The binder covers a helical face of its target where greasy and charged patches sit side by side: phenylalanine, isoleucine and a run of alanines, bordered by arginines on one side and by glutamates and aspartates on the other. The target is a DUF305 domain-containing protein from Micromonosporaceae, and the binder is a 68-residue minibinder. Both the structures and the verdicts on binding were computed, the latter from a score of the modelled interface, and nothing here was measured.

Target sequence: MALALLALTGCSAEQPAVVPVAATVAAPNGVDVLYAQMMVVHHAQAVQLSRILLAKRDVPERVANIAGFIAQDQQREIDETNAWLVAWGRPAADPADPVIQQMHGGDAAAHGMLGADQLREVEDAAPARATELFLRQMIAHHTGAITMSRSVLEDGGNVYIRDLAAHVINEQTAENTAMRALLSPPRG
Starting binder sequence: MTKEELFELLKKLMKAVYKNRYKNYDKMSPEEKRKSTKAWDALRGLFMALFPDELDEFFDIVNEVRKE

The two are predicted to dock like this:
């Protein structure tokens, strides 16, 4: 009786070792997930504002080029960030979903989120005024994204989120420098 | 090497690097995309450090590649 039980126990000791690959990748914490959701909504506004401007005639070429780049690259980041959310078992953040649109909560102004009236003002303005409004609103919007990205680098743990935050800071700081110069061209 | 020669060399390098990234990005794995983005950000940072008053030239390079 005891010898048969020991033989069966010996067979069960052959469980395969768990490969630790998943243990070397930090799962996203709540700060990581919230940043991803907020940034998708935030980027969706930048894409929308850029497309509103690009529908105007007589936009200066360098402003149109920046708007086109923002629309293309930030849409790509929305798609990649949503793929990341799904890969970690979260729903994709749909920017059109009213719940997702409210993700910034009471911090929306500090994050540079645009109101419907601000977007409408750009849409309704003549090209020169629309160009000025676009630059000012996008600079403020970018500054909010930089703030959010610096905050997530304090408490975020996931490598994708940390790399995205570092990239947003780098890219949008350069874009803001360029857009400020377009508002106040150098004296020659 | 003069500062002007360095500027032209750096612009040529940036165009080549961005063109390769732009053409190949969608074929990259997620890890390759992250590495590519870090490399591009580092190159942008170098340009901004060495030629802070020439940032319009940086964006002109990006736009040239996008139009090709």
């Amino acid at each position: 009786m005891a010898l048969a039980l020991l033989a069966l126990t010996g067979c069960s000791a052959e469980q395969p070792a768990v490969v630790p690959v998943a243990a070397t990748v930090a799962a996203p914490n709540g700060v990581d997930v919230l940043y991803a959701q907020m940034m998708v909504v935030h980027h969706a506004q930048a894409v929308q504002l850029s497309r509103i401007l690009l529908a105007k005639r007589d936009v200066p070429e360098r402003v149109a080029n920046i708007a086109g780049f923002i629309a293309q690259d930030q849409q790509r980041e929305i798609d990649e960030t949503n793929a990341w959310l799904v890969a970690w078992g979260r729903p994709a953040a749909d920017p059109a979903d009213p719940v997702i649109q409210q993700m910034h909560g009471g911090d929306a102004a500090a994050h540079g989120m645009l109101g419907a009236d601000q977007l409408r003002e750009v849409e309704d303005a003549a090209p020169a005024r629309a160009t000025e409004l676009f630059l000012r609103q996008m600079i403020a919007h970018h500054t909010g994204a930089i703030t959010m990205s610096r905050s997530v680098l304090e408490d975020g743990g996931n490598v994708y989120i940390r790399d995205l935050a570092a990239h947003v800071i780098n890219e949008q700081t350069a874009e803001n420098t360029a857009m400020r110069a377009l508002l106040s061209p150098p004296r020659g | 090497m003069t500062k002007e020669e360095l500027f032209e060399l750096l612009k040529k390098l940036m165009k080549a690097v961005y063109k390769n990234r732009y053409k190949n990005y969608d074929k990259m794995s997620p890890e390759e995309k992250r590495k590519s983005t870090k490399a591009w950000d580092a190159l942008r940072g170098l340009f901004m450090a060495l030629f802070p008053d020439e940032l319009d030239e940086f964006f002109d390079i990006v736009n040239e590649v996008r139009k090709e």

In the starting model, three binder helices met the target. On helix 1, Y22 and Y25 reached the target's Q72, R76 and E80. On helix 2, K33, R34, K38 and R44 paired with the acids E80, D163 and E171, while D41 bonded to H167 and N170. On helix 3, L55 and F59 lay along the target's alanine-rich stretch, D56 and D60 paired with R62, and V62 touched F69. This was the first incumbent.

The first mutant carried F59Y, in the middle of helix 3. It was predicted to be neutral, so the incumbent stayed. F59 had rested against the target's A174, E175 and A178; Y59 kept the last two and swapped A174 for I66 and F69. Tyrosine is still a large aromatic, which probably explains why little changed.

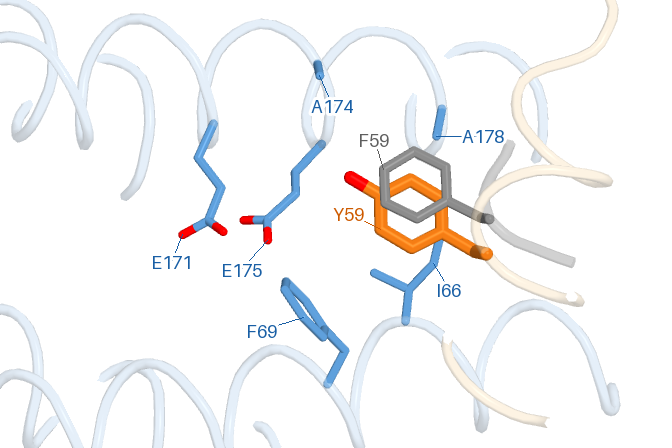
Close-up of F59Y, with the old side chain in gray, the new one in orange and the target's I66, F69, E171, A174, E175 and A178 in blue. Throughout, dashed lines are the polar contacts of just the one model drawn; the text follows the consensus of the predictions, so the two can differ.

Next came W40F, on helix 2. This replacement was predicted to weaken binding, and it was dropped. Neither W40 nor F40 held a lasting contact with the target, so the direct contacts don't explain the loss. Nearby, the binder's Y22 lost its hydrogen bond to Q72, and F59 moved off A174 toward I66 and F69.

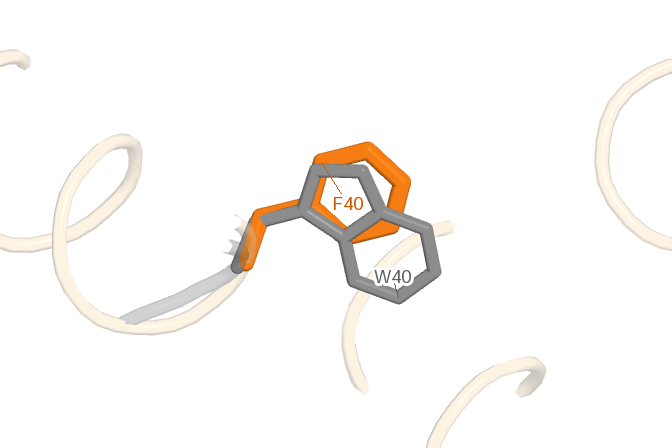
Close-up of W40F, where no target residue is close enough to be drawn.

Y22H, on helix 1, followed. The predicted effect was neutral, and the incumbent was kept. Y22 had hydrogen-bonded to the target's Q72, whereas H22 made no stable contact at all. That single polar bond was apparently worth little.

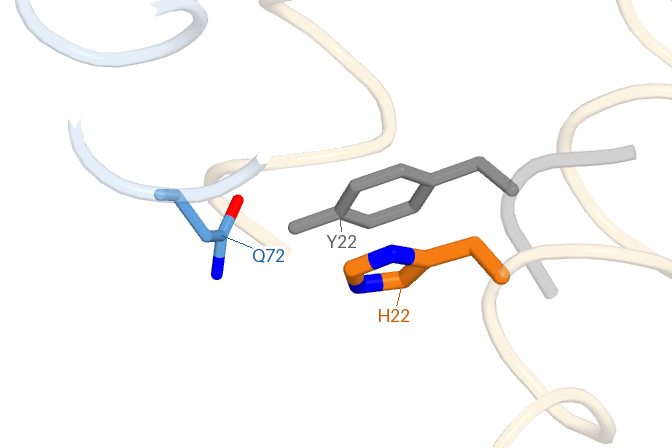
Close-up of Y22H beside the target's Q72.

Y25F, one turn further along helix 1, removed only a hydroxyl group. The mutant was predicted to bind less well and was not carried forward. F25 still lay against the target's R76 and E80, but the hydrogen bond to E80 was gone. Losing a polar partner for that acid may have contributed, though F59 also shifted from A174 to I66.

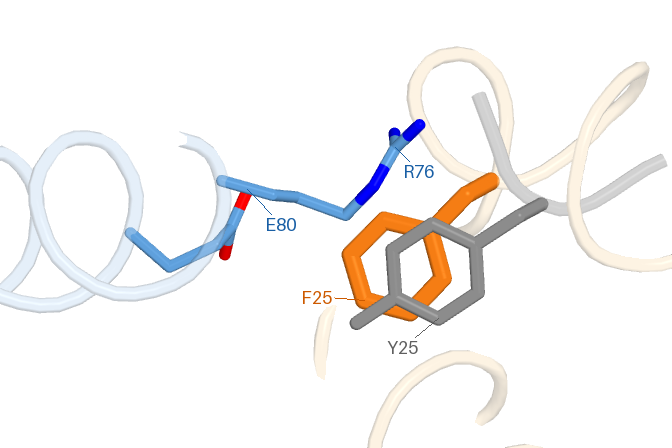
Close-up of Y25F beside the target's R76 and E80.

N63G, on helix 3, replaced a polar side chain with none. It was predicted to strengthen binding, and G63 became part of the incumbent. N63 had rested on the target's N65, a contact that nearly vanished. Elsewhere, Y18 settled on F69, D26 formed a salt bridge with R76, and the backbone of Y22 bonded to R76, while F59 let go of A174 and E175. The benefit may therefore have come from this resettling of helix 1 rather than from anything glycine touched.

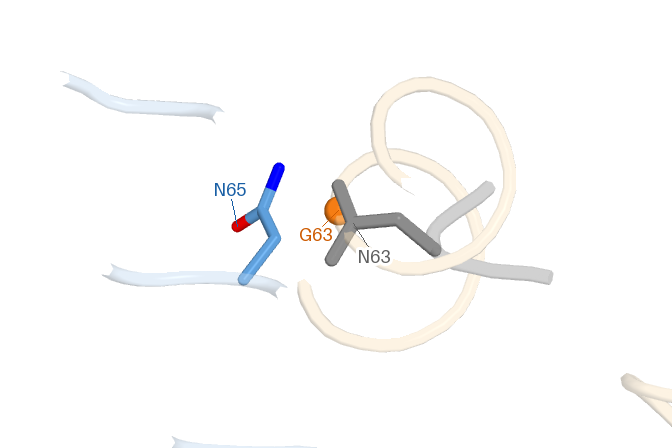
Close-up of N63G beside the target's N65.

The next mutant combined R44Q, on helix 2, with a second try of F59Y, now alongside G63. The pair was predicted to be beneficial, and both replacements were carried forward. R44 had formed a salt bridge with the target's E171 and a hydrogen bond to N170; Q44 hydrogen-bonded to both. Residue 59 kept the same neighbors: N65, I66, F69 and A178. W40 also gained a hydrogen bond to E171. Glutamine could replace the charge pair with neutral polar bonds, but the two edits came together, so neither can be credited. F59Y alone had been neutral, though in a binder that still had N63.

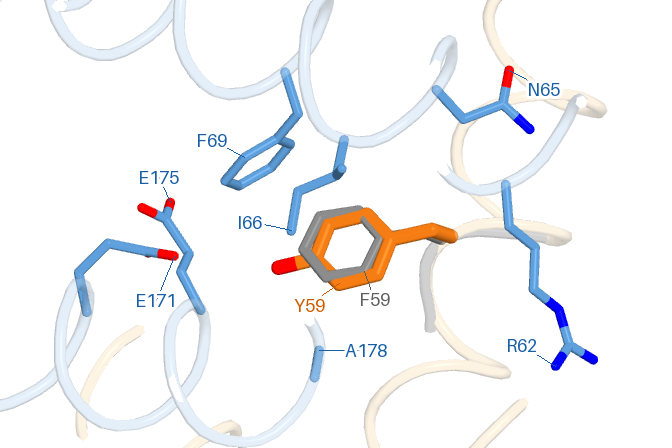
Close-up of F59Y in the paired mutant, with the target's R62, N65, I66, F69, E171, E175 and A178.

Q44I then tested a greasy side chain at the newly changed position. It was predicted to be neutral, and Q44 stayed. I44 lost the hydrogen bonds to the target's N170 and E171 and its contact with A174, keeping only a touch on E171. The backbone of D41 picked up a bond to N170. Position 44 did not seem to depend on polar bonding.

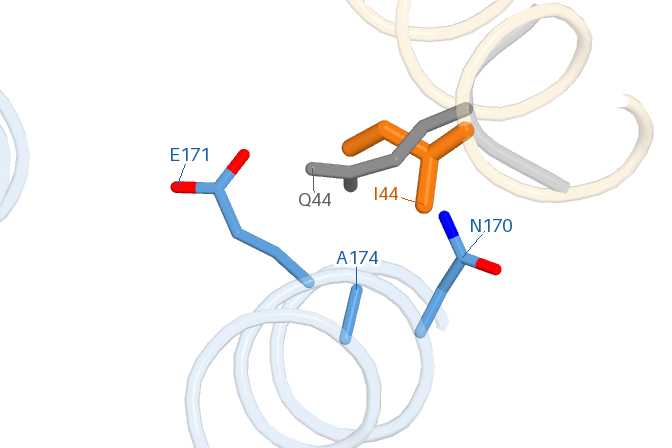
Close-up of Q44I beside the target's N170, E171 and A174.

L55M, at the start of helix 3, exchanged one greasy side chain for another. Predicted binding did not move, and the incumbent held. M55 touched the same A174, T177 and A178 as L55 had, and similar size and polarity probably account for the result.

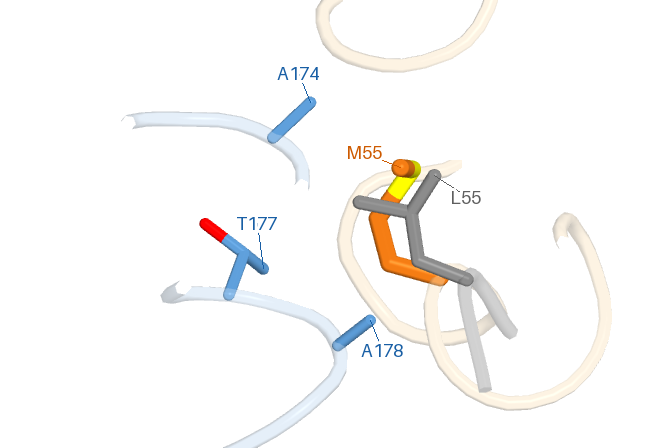
Close-up of L55M beside the target's A174, T177 and A178.

R34K, on helix 2, kept the positive charge. It was predicted to make no real difference and was not adopted. Both side chains formed a salt bridge with the target's D163, so the like-for-like charge fits the outcome.

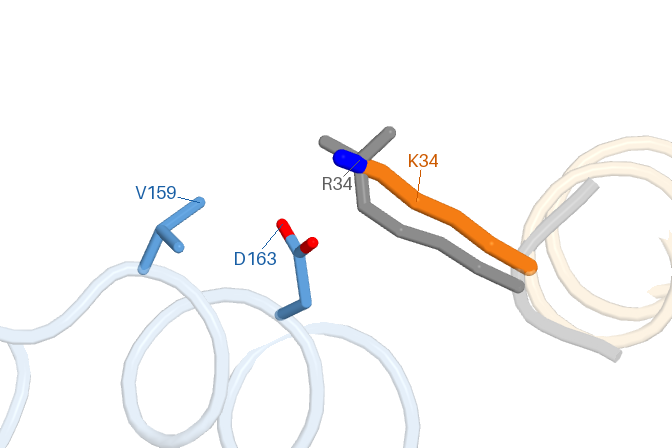
Close-up of R34K beside the target's V159 and D163.

Y25F returned, this time paired with R66M near the end of helix 3. The double mutant was predicted to be neutral, and neither edit was kept. F25 again lost the hydrogen bond to the target's E80, and its contact with E80 as well, though K33 moved against that residue. R66 had hydrogen-bonded to Q72 and to the backbone of G68; M66 instead lay on G68 and F69. Y25F had looked harmful in the starting binder, so either its cost depended on the surroundings or R66M offset it. The pair cannot say which.

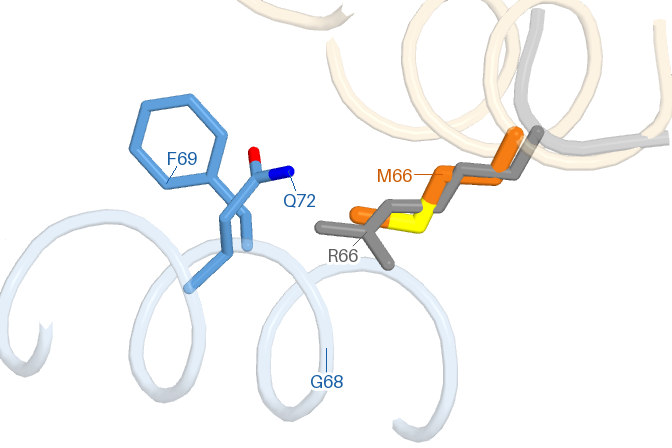
Close-up of R66M beside the target's G68, F69 and Q72.

Y18I, on helix 1, replaced an aromatic side chain with a smaller aliphatic one. The replacement was predicted to be deleterious, and Y18 remained. Y18 had rested on the target's F69, while I18 held nothing steadily. The surrounding links to R76 went too: the backbone bonds from R21 and Y22, and the salt bridge from D26. Isoleucine probably could not replace the broad aromatic contact with F69.

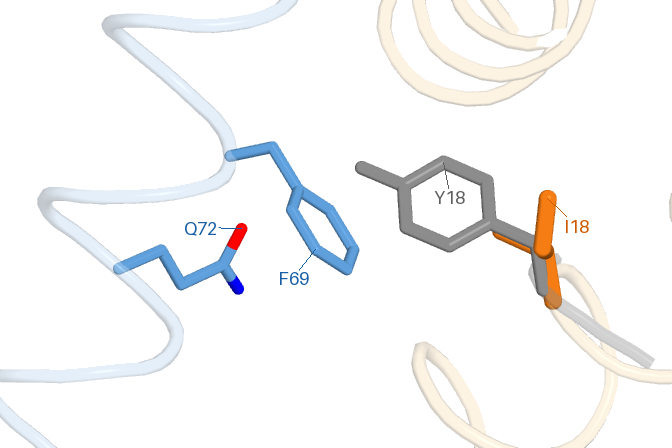
Close-up of Y18I beside the target's F69 and Q72.

Two earlier replacements, Y22H and L55M, were then combined. Together they were predicted to be neutral, as each had been alone, and the incumbent stood. H22 hydrogen-bonded to the target's Q72 and kept its backbone bond to R76, while M55 matched the contacts of L55. With so much retained, the flat result is unsurprising.

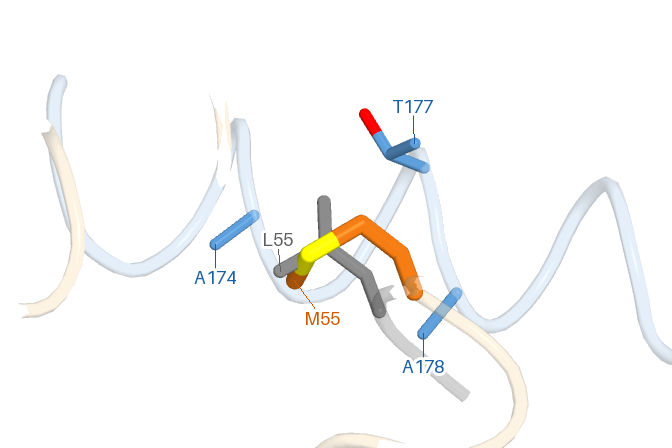
Close-up of L55M in the paired mutant, beside the target's A174, T177 and A178.

W40F was tried again, now in the improved binder. This time it was predicted to be neutral, and W40 stayed. F40 still lay on the target's F69 but lost the hydrogen bond to E171. The shared aromatic contact may have been enough here, though that doesn't explain the earlier loss.

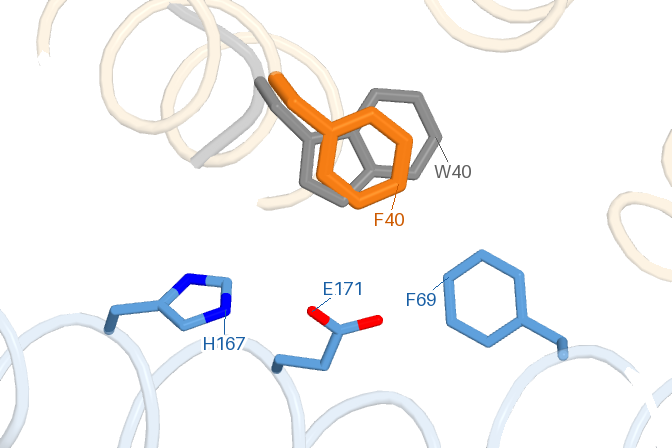
Close-up of W40F beside the target's F69, H167 and E171.

R34E reversed the charge on helix 2. Even so, the mutant was predicted to bind about as well as the incumbent, which was retained. The salt bridge with the target's D163 gave way to two negative charges near each other. That should be unfavorable, so the contacts don't explain the tolerance, but this salt bridge seemed to matter little.

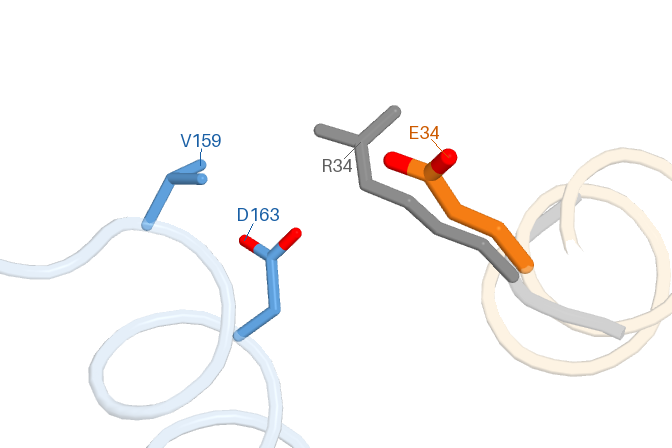
Close-up of R34E beside the target's V159 and D163.

D41Y put a bulky aromatic in place of a small acid on helix 2. It was predicted to weaken binding severely, and D41 was kept. D41 had hydrogen-bonded to the target's H167 and N170; Y41 still touched H167 but lost N170 and bonded to E77 instead. Y25 came away from E80, and D26 lost its salt bridge with R76. The larger side chain probably did not fit without disturbing its surroundings.

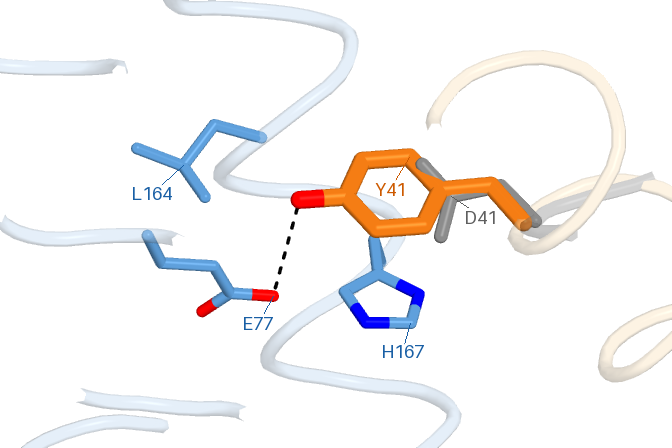
Close-up of D41Y, with the old binder laid onto the new pose and the target's E77, L164 and H167 drawn.

Last came R34K with R66M. The pair was predicted to be neutral, and neither was adopted. K34 kept the salt bridge with the target's D163, while M66 gave up its polar bonds for contact with G68 and F69. Greasy contact may have made up for the lost bonds.

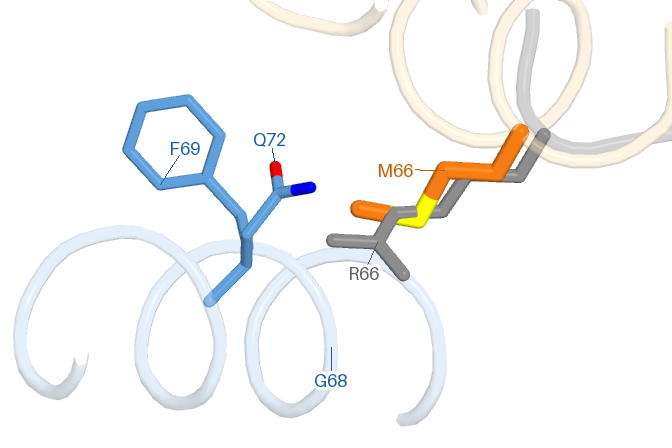
Close-up of R66M in the paired mutant, beside the target's G68, F69 and Q72.

The best design was therefore the starting binder with N63G, R44Q and F59Y, predicted to bind far better than the start.

Final binder sequence: MTKEELFELLKKLMKAVYKNRYKNYDKMSPEEKRKSTKAWDALQGLFMALFPDELDEFYDIVGEVRKE

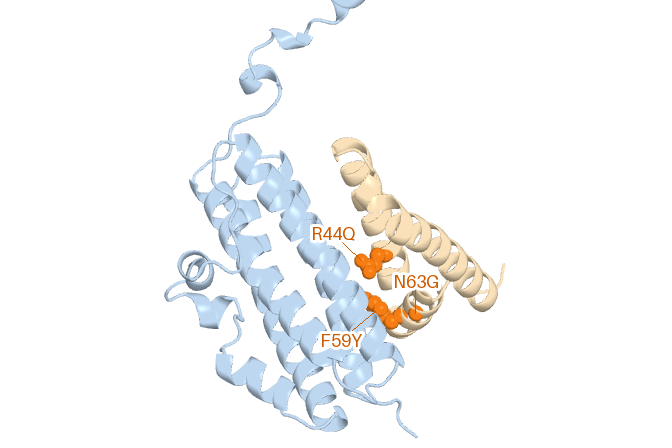
The whole final complex, with the target in pale blue, the binder in pale orange and the side chains that differ from the start as orange spheres.

For this target, the predictions favored a binder with a small acid at position 41, facing H167 and N170, and an aromatic at 18, resting on F69. A bulky aromatic at 41 and an aliphatic at 18 were the replacements to avoid. Glycine at 63 was favored over asparagine. Tyrosine at 25 and tryptophan at 40 were the safer choices, since phenylalanine was costly at each in the starting binder, though not in later tests. Position 59 accepted either aromatic, and 55 either leucine or methionine. Position 44 worked with glutamine or isoleucine; whether glutamine beats arginine there was never tested alone. Positions 22 and 34 were tolerant, the latter even of reversed charge, and methionine at 66 was tolerated only in pairs. The acids at 56 and 60, near R62, and the lysines at 33 and 38, near E80 and D163, suit their partners by charge, but no mutant tested them.